# Reading a minibinder's interface with a LuxR-type domain

Our starting design is an 82-residue minibinder that lays two helices against an HTH luxR-type domain-containing protein from Betaproteobacteria.

Target: MQRGPDPFSSREREILNLLAAGMSDKQVARALGISDQTARKHRTHLLGKTASPNLCALLHTAVLSGWLNVPFPVAKPGSP

Starting design: MSEEERERLIKLAEDITYSLILTRKTLEILSGGRLSREQIYAQLEIWFKAGINEIAEMIDDEDDKREIKEIFERMFRERVLN

Predicted starting complex, target first:
């Protein structure tokens, strides 16, 4: 993993990015060619790995920690 | 659904709403003011839909599902997007 320290394998990061795009477990399952139950297990595992009580808490932590590629504009001097 | 289950789901919606409020503030800080309100709100709406999906998976009855979604949508509009 070339990024800073994060707790995710390549597969887990793939799942995280799909969840961050707003995909349901069913949509994640179809995107990855896995069962709905397997996708749900991955989501639950990610929550447990990060001690997150819900998906949105996980996503907030991921933004704060730099684990997600959230589109930000280029920094501008003198922002208000 | 039972009254206990309903209260538990409403509390989950409240916890998710709090996480979305924190995310709004985090996006404002990390962008240094460079993201427009529209851009931040668009991201929050995507993650609100993720929260809706999470709660919906916990509810079997379609009428109960609709009721909890409406409560959660009101929380989102009033507390996150204000």
């Amino acid at each position: 993993m070339q990024r800073g320290p994060d707790p995710f394998s390549s597969r887990e990061r793939e799942i995280l990015n799909l969840l961050a795009a707003g995909m349901s477990d069913k949509q994640v399952a179809r995107a990855l060619g896995i069962s709905d139950q397997t996708a749900r297990k991955h989501r639950t595992h990610l929550l447990g790995k990060t001690a997150s009580p819900n998906l949105c808490a996980l996503l907030h932590t991921a933004v704060l920690s730099g684990w997600l590629n959230v589109p930000f504009p280029v920094a501008k001097p003198g922002s208000p | 659904m039972s009254e206990e289950e309903r209260e538990r789901l409403i509390k989950l919606a409240e916890d998710i709403t709090y996480s979305l409020i924190l995310t709004r503030k985090t996006l404002e800080i990390l962008s240094g003011g460079r993201l427009s309100r529209e851009q931040i709100y668009a991201q929050l709406e995507i993650w609100f839909k993720a929260g809706i999906n999470e709660i919906a998976e916990m509810i079997d009855d379609e009428d109960d599902k609709r009721e909890i979604k409406e409560i959660f949508e009101r929380m989102f509009r009033e507390r996150v997007l204000n």

Every structure and outcome here is a computed prediction, with no experiment to confirm it.

The binder's first helix runs along target Asn54, Cys56 and His60. Its second sets Trp47 against a hydrophobic patch and pairs Glu54 with target Arg43. Each variant is made from, and compared with, the best design so far, which we call the template.

## 1. I46L

Binder Ile46, in the second helix, rests on target Ala21. Does I46L enhance binding? No, predicted binding is essentially unaltered. Leucine only grazes target Ala21 and Gly22, so a snug fit here seems dispensable.

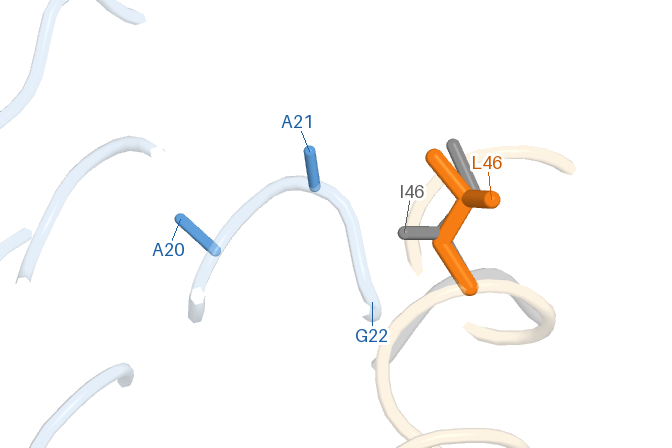
I46L beside target Ala20, Ala21 and Gly22, with the old side chain gray, the new one orange and target residues blue. Throughout, dashed lines are the polar contacts of just the one model drawn; only those that persist from model to model count as bonds in the text.

## 2. W47M

Binder Trp47 covers target Ala20, Leu59, Val63 and Leu68 and hydrogen-bonds to the Ala20 backbone. How does W47M fare against the template? It is predicted to fare worse. Methionine retains only Leu59, although binder Gln43 gains target Phe72. A slender chain probably covers this patch less well than a ring.

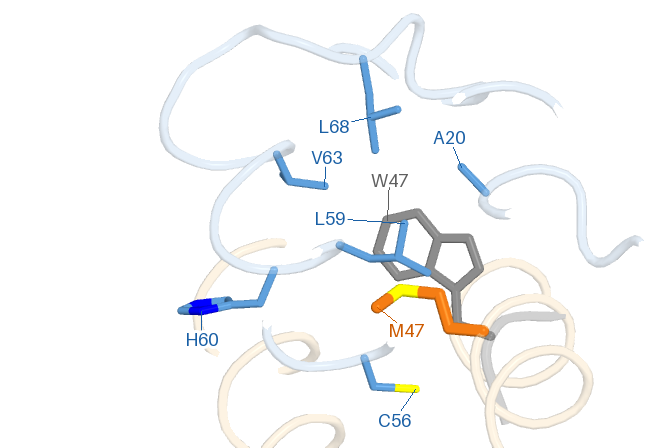
W47M with target Ala20, Leu59, Val63 and Leu68.

## 3. I46L+N53Q

In the binder's second helix, Ile46 meets target Ala21 and Asn53 meets target Ser24. How does I46L+N53Q change affinity? The prediction leaves it about unchanged. Both new side chains only brush the target, suggesting that the original contacts contribute little.

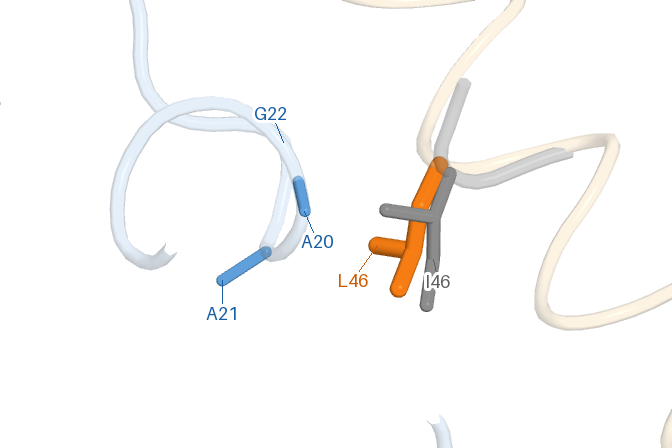
The I46L replacement with target Ala20, Ala21 and Gly22.

## 4. R34Q

Arg34, in a binder loop, skims target Pro73 and Ala75. Is R34Q an upgrade for binding? No, it is predicted to be a sideways move. Glutamine makes no lasting contact, and this peripheral charge appears unnecessary.

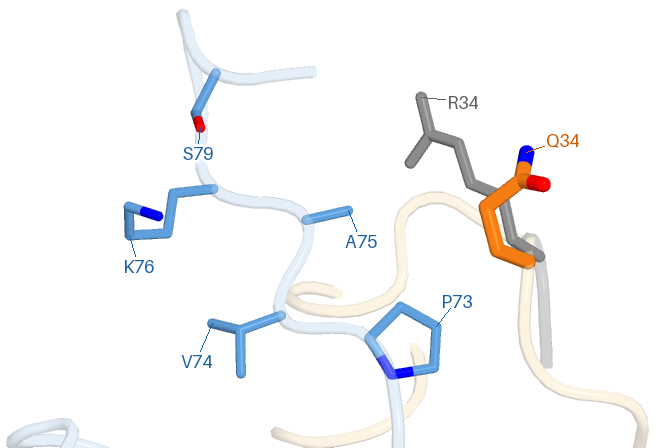
R34Q with target Pro73, Val74 and Ala75.

## 5. N53H

Binder Asn53 lies against target Ser24. Does N53H enhance binding? Yes, predicted binding improves, and this variant becomes the template. Histidine also touches Ser24, while binder Leu30 loses target Val63. The ring may fit this target loop better, though the contacts do not establish why.

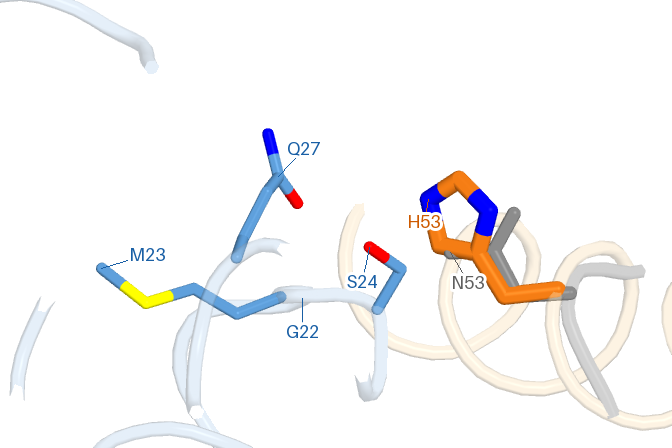
N53H with target Gly22, Met23 and Ser24.

## 6. K49R+H53N

In the binder's second helix, Lys49 grazes target Gly22 and His53 rests on target Ser24. How does K49R+H53N fare? Worse, by prediction. Neither new residue holds a steady contact. Binder Glu54 loses target Asn54 and its hydrogen bond to target Leu55, although the first helix gains contacts. Undoing the favorable histidine could explain this, but arginine's share is unknown.

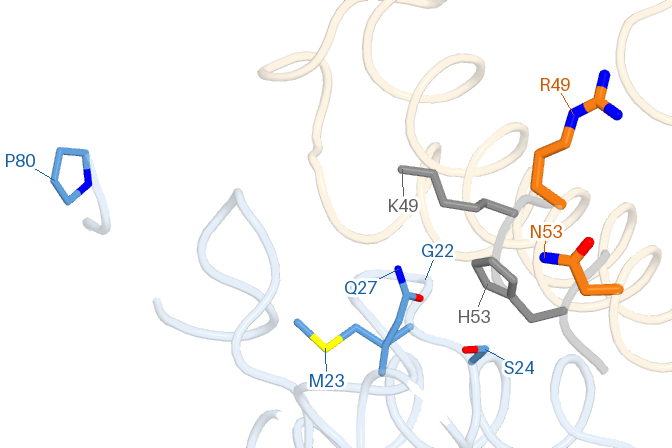
K49R+H53N with target Gly22, Met23 and Ser24.

## 7. L35F

The template's loop residue Leu35 just reaches target Pro71. How does L35F change affinity? It is expected to stay about the same. Phenylalanine settles against target Phe72, so an added aromatic contact need not bring a gain.

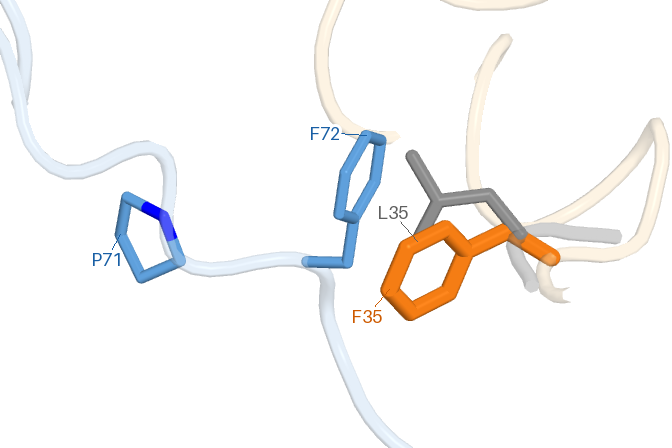
L35F with target Pro71 and Phe72.

## 8. L20M

Binder Leu20, in the first helix, presses on target Cys56. Is L20M an upgrade? No, it is a large predicted downgrade. Methionine still touches Cys56, and binder Thr23 and Leu30 gain target His60 and Val63, so the contacts leave the drop unexplained. Perhaps leucine's branched shape matters.

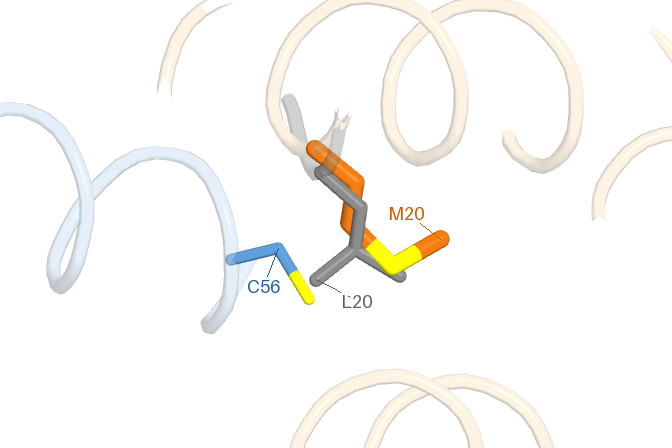
L20M with target Cys56.

## 9. E54Q

Binder Glu54 forms a salt bridge with target Arg43, touches target Asn54 and Leu55, and hydrogen-bonds to the latter's backbone. Does E54Q enhance binding? No, it reduces predicted binding. Glutamine keeps only the hydrogen bond. Since it is similar in size but neutral, the missing charge pair is the likely cause.

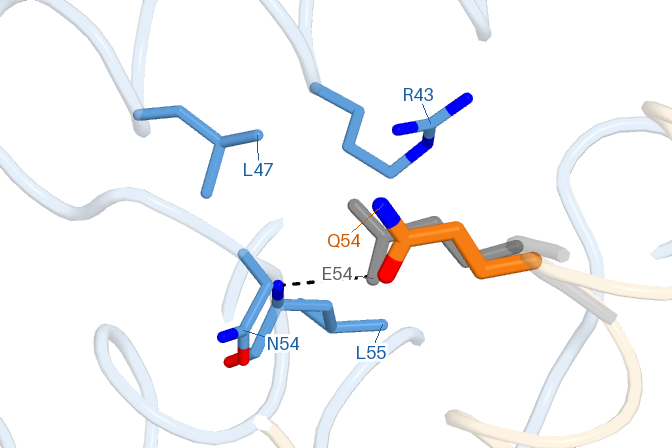
E54Q with target Arg43, Asn54 and Leu55.

## 10. I16M

Binder Ile16, in the first helix, sits against target Asn54 and Cys56. How does I16M fare? It is predicted to fare far better, and the template now carries Met16 alongside His53. Methionine keeps both partners, while binder Leu12 gains target Asn54 and binder Ala50 gains target Leu55. A flexible, unbranched chain may let both helices settle closer.

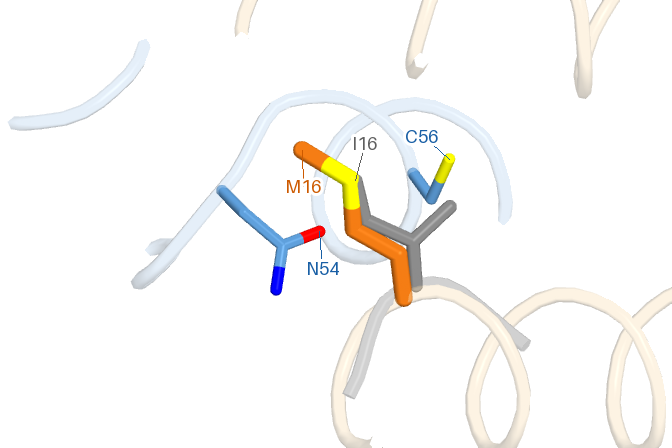
I16M with target Asn54 and Cys56.

## 11. M16G+L30F

Along the binder's first helix, Met16 touches target Asn54 and Cys56, and Leu30 now touches target Phe72. How does M16G+L30F change affinity? The prediction lowers it sharply. Glycine scarcely reaches either partner, and phenylalanine meets target Leu64 instead. Glycine plausibly costs packing and helix stability, but the two effects cannot be separated.

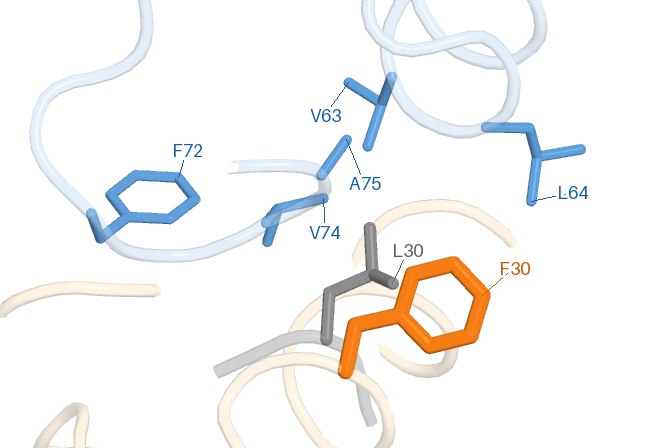
L30F with target Val63, Leu64 and Phe72.

## 12. A50L

Binder Ala50, in the second helix, nestles against target Leu55. Is A50L an upgrade? No, it is a steep downgrade in predicted binding. Leucine reaches target Gly22 as well as Leu55, but binder Ile46 loses target Ala21, binder His53 loses its hydrogen bond to Gly22, and binder Glu54 loses target Asn54. The extra bulk probably wedges this helix away.

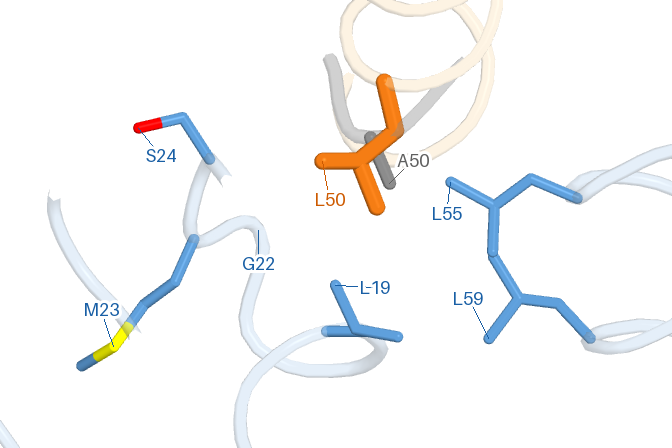
A50L with target Gly22, Leu55 and Leu59.

## 13. S19D+H53N

Binder Ser19, in the first helix, touches target Cys56, while binder His53 meets target Ser24 and hydrogen-bonds to the Gly22 backbone. Does S19D+H53N enhance binding? No, modelled binding falls. Aspartate adds target Ala57, and asparagine preserves histidine's contacts. Partly burying a charge may be costly, though removing histidine could also contribute.

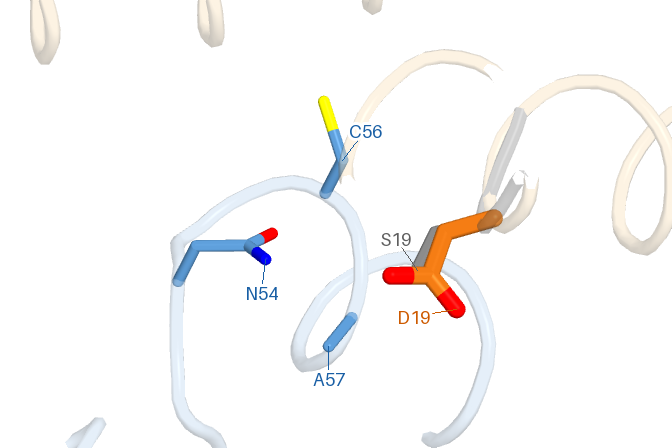
S19D with target Asn54, Cys56 and Ala57.

## 14. D15P

Binder Asp15, in the first helix, lightly brushes target Asn54. How does D15P fare? Far worse, the prediction says. Proline brushes the same residue, but binder Leu12, Ile46 and Ala50 lose their packing, and binder Glu54 approaches the like charge of target Asp25. Lacking a backbone amide hydrogen, proline probably distorts the helix and shifts the interface.

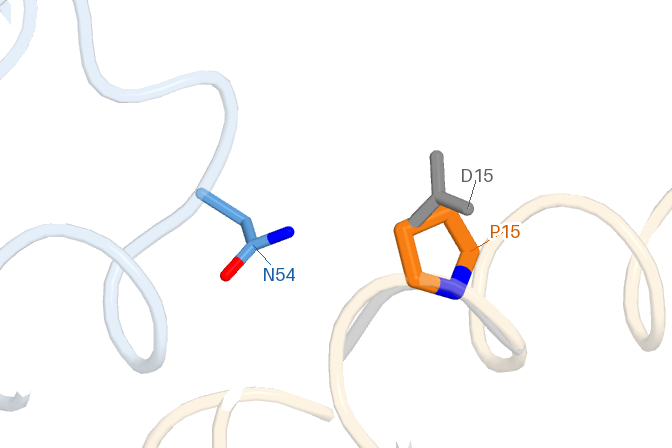
D15P with target Asn54.

## 15. L22F

Binder Leu22, in the first helix, leans on target His60. How does L22F change affinity? It is expected to lower it. Phenylalanine keeps the same partner, so the contacts offer no clear reason, though a rigid ring may fit less comfortably.

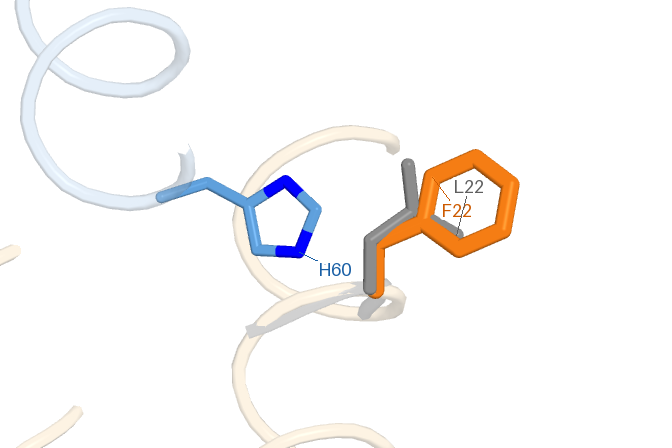
L22F with target His60.

## 16. L27P

Binder Leu27, in the first helix, contacts target Phe72. Is L27P an upgrade? No, it is a major predicted downgrade. Proline holds no steady contact, and the hydrogen bond to target His60 passes from binder Thr26 to Thr23. A disturbed helix is again the likely explanation.

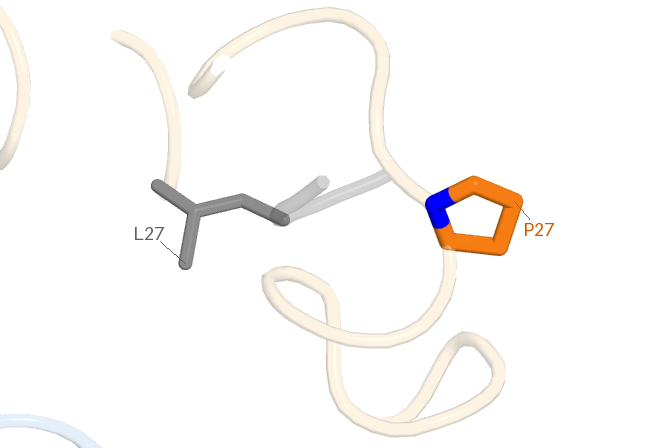
L27P, with the old binder laid onto the new pose and no target residue near enough to draw.

## 17. W47F+H53N

Binder Trp47 covers target Ala20, Leu59 and Val63 and hydrogen-bonds to the Ala20 backbone, while binder His53 engages target Gly22 and Ser24. Does W47F+H53N enhance binding? Yes, predicted binding improves, and both replacements enter the template. Phenylalanine keeps the packing without the hydrogen bond, and asparagine keeps histidine's contacts. A smaller aromatic ring may suit the patch, but neither replacement is tested alone on this template.

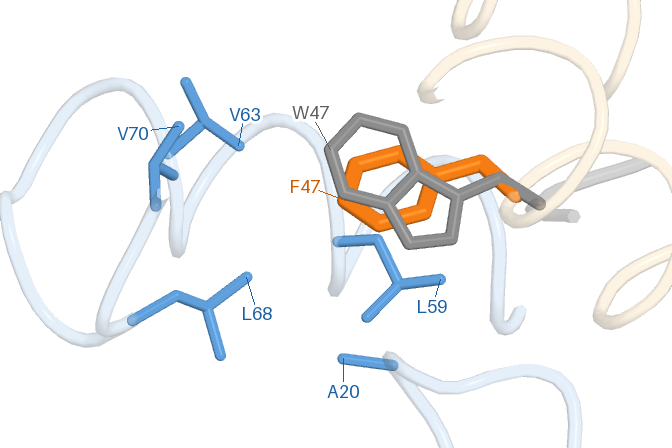
W47F with target Ala20, Leu59 and Val63.

## 18. Q39E

Binder Gln39, in the second helix, rests against target Pro73. Is Q39E an upgrade? No, predicted binding moves sideways. Glutamate has no persistent contact, while binder Leu30 picks up target Val74. This edge of the interface seems tolerant.

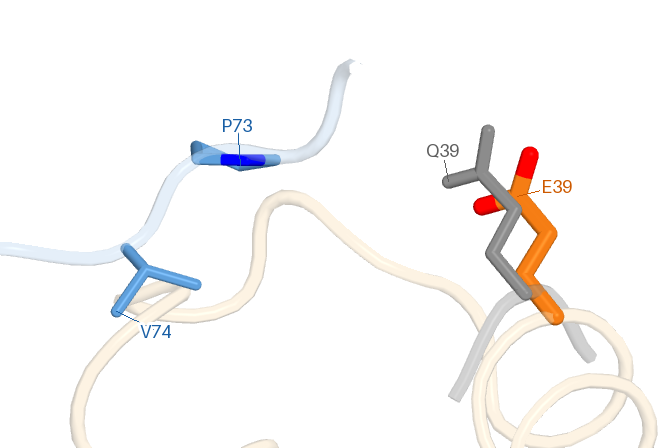
Q39E with target Pro73 and Val74.

## What the target asks of a binder

The best design is variant 17, which differs from the start by I16M+W47F, position 53 having returned to asparagine. It is predicted to bind far better than the start, with a confidently modelled interface.

Final design: MSEEERERLIKLAEDMTYSLILTRKTLEILSGGRLSREQIYAQLEIFFKAGINEIAEMIDDEDDKREIKEIFERMFRERVLN

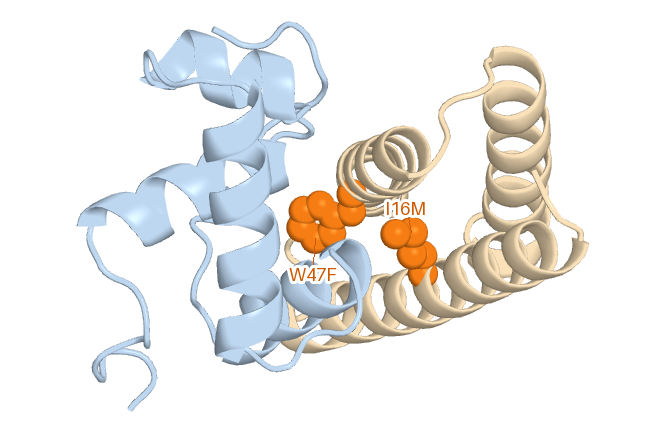
The final complex, with the target pale blue, the binder pale orange and the side chains changed by I16M+W47F as orange spheres.

On the binder's first helix, the predictions favor flexible Met16 and branched Leu20 around target Cys56, probably with a small, neutral residue at 19. Binder Leu22 is preferred to phenylalanine beside target His60, which also hydrogen-bonds to binder Thr26.

On the second helix, they favor an aromatic ring at 47 over target Ala20, Leu59 and Val63, a small Ala50 against target Leu55, and a negative Glu54 facing target Arg43. Histidine at binder position 53 helps in the starting design, though the best design carries asparagine.

Binder positions 34, 35, 39 and 46 tolerate the replacements tried. The predictions argue against proline in the first helix, methionine at 20 or 47, extra bulk at 22 or 50, and loss of the charge at 54.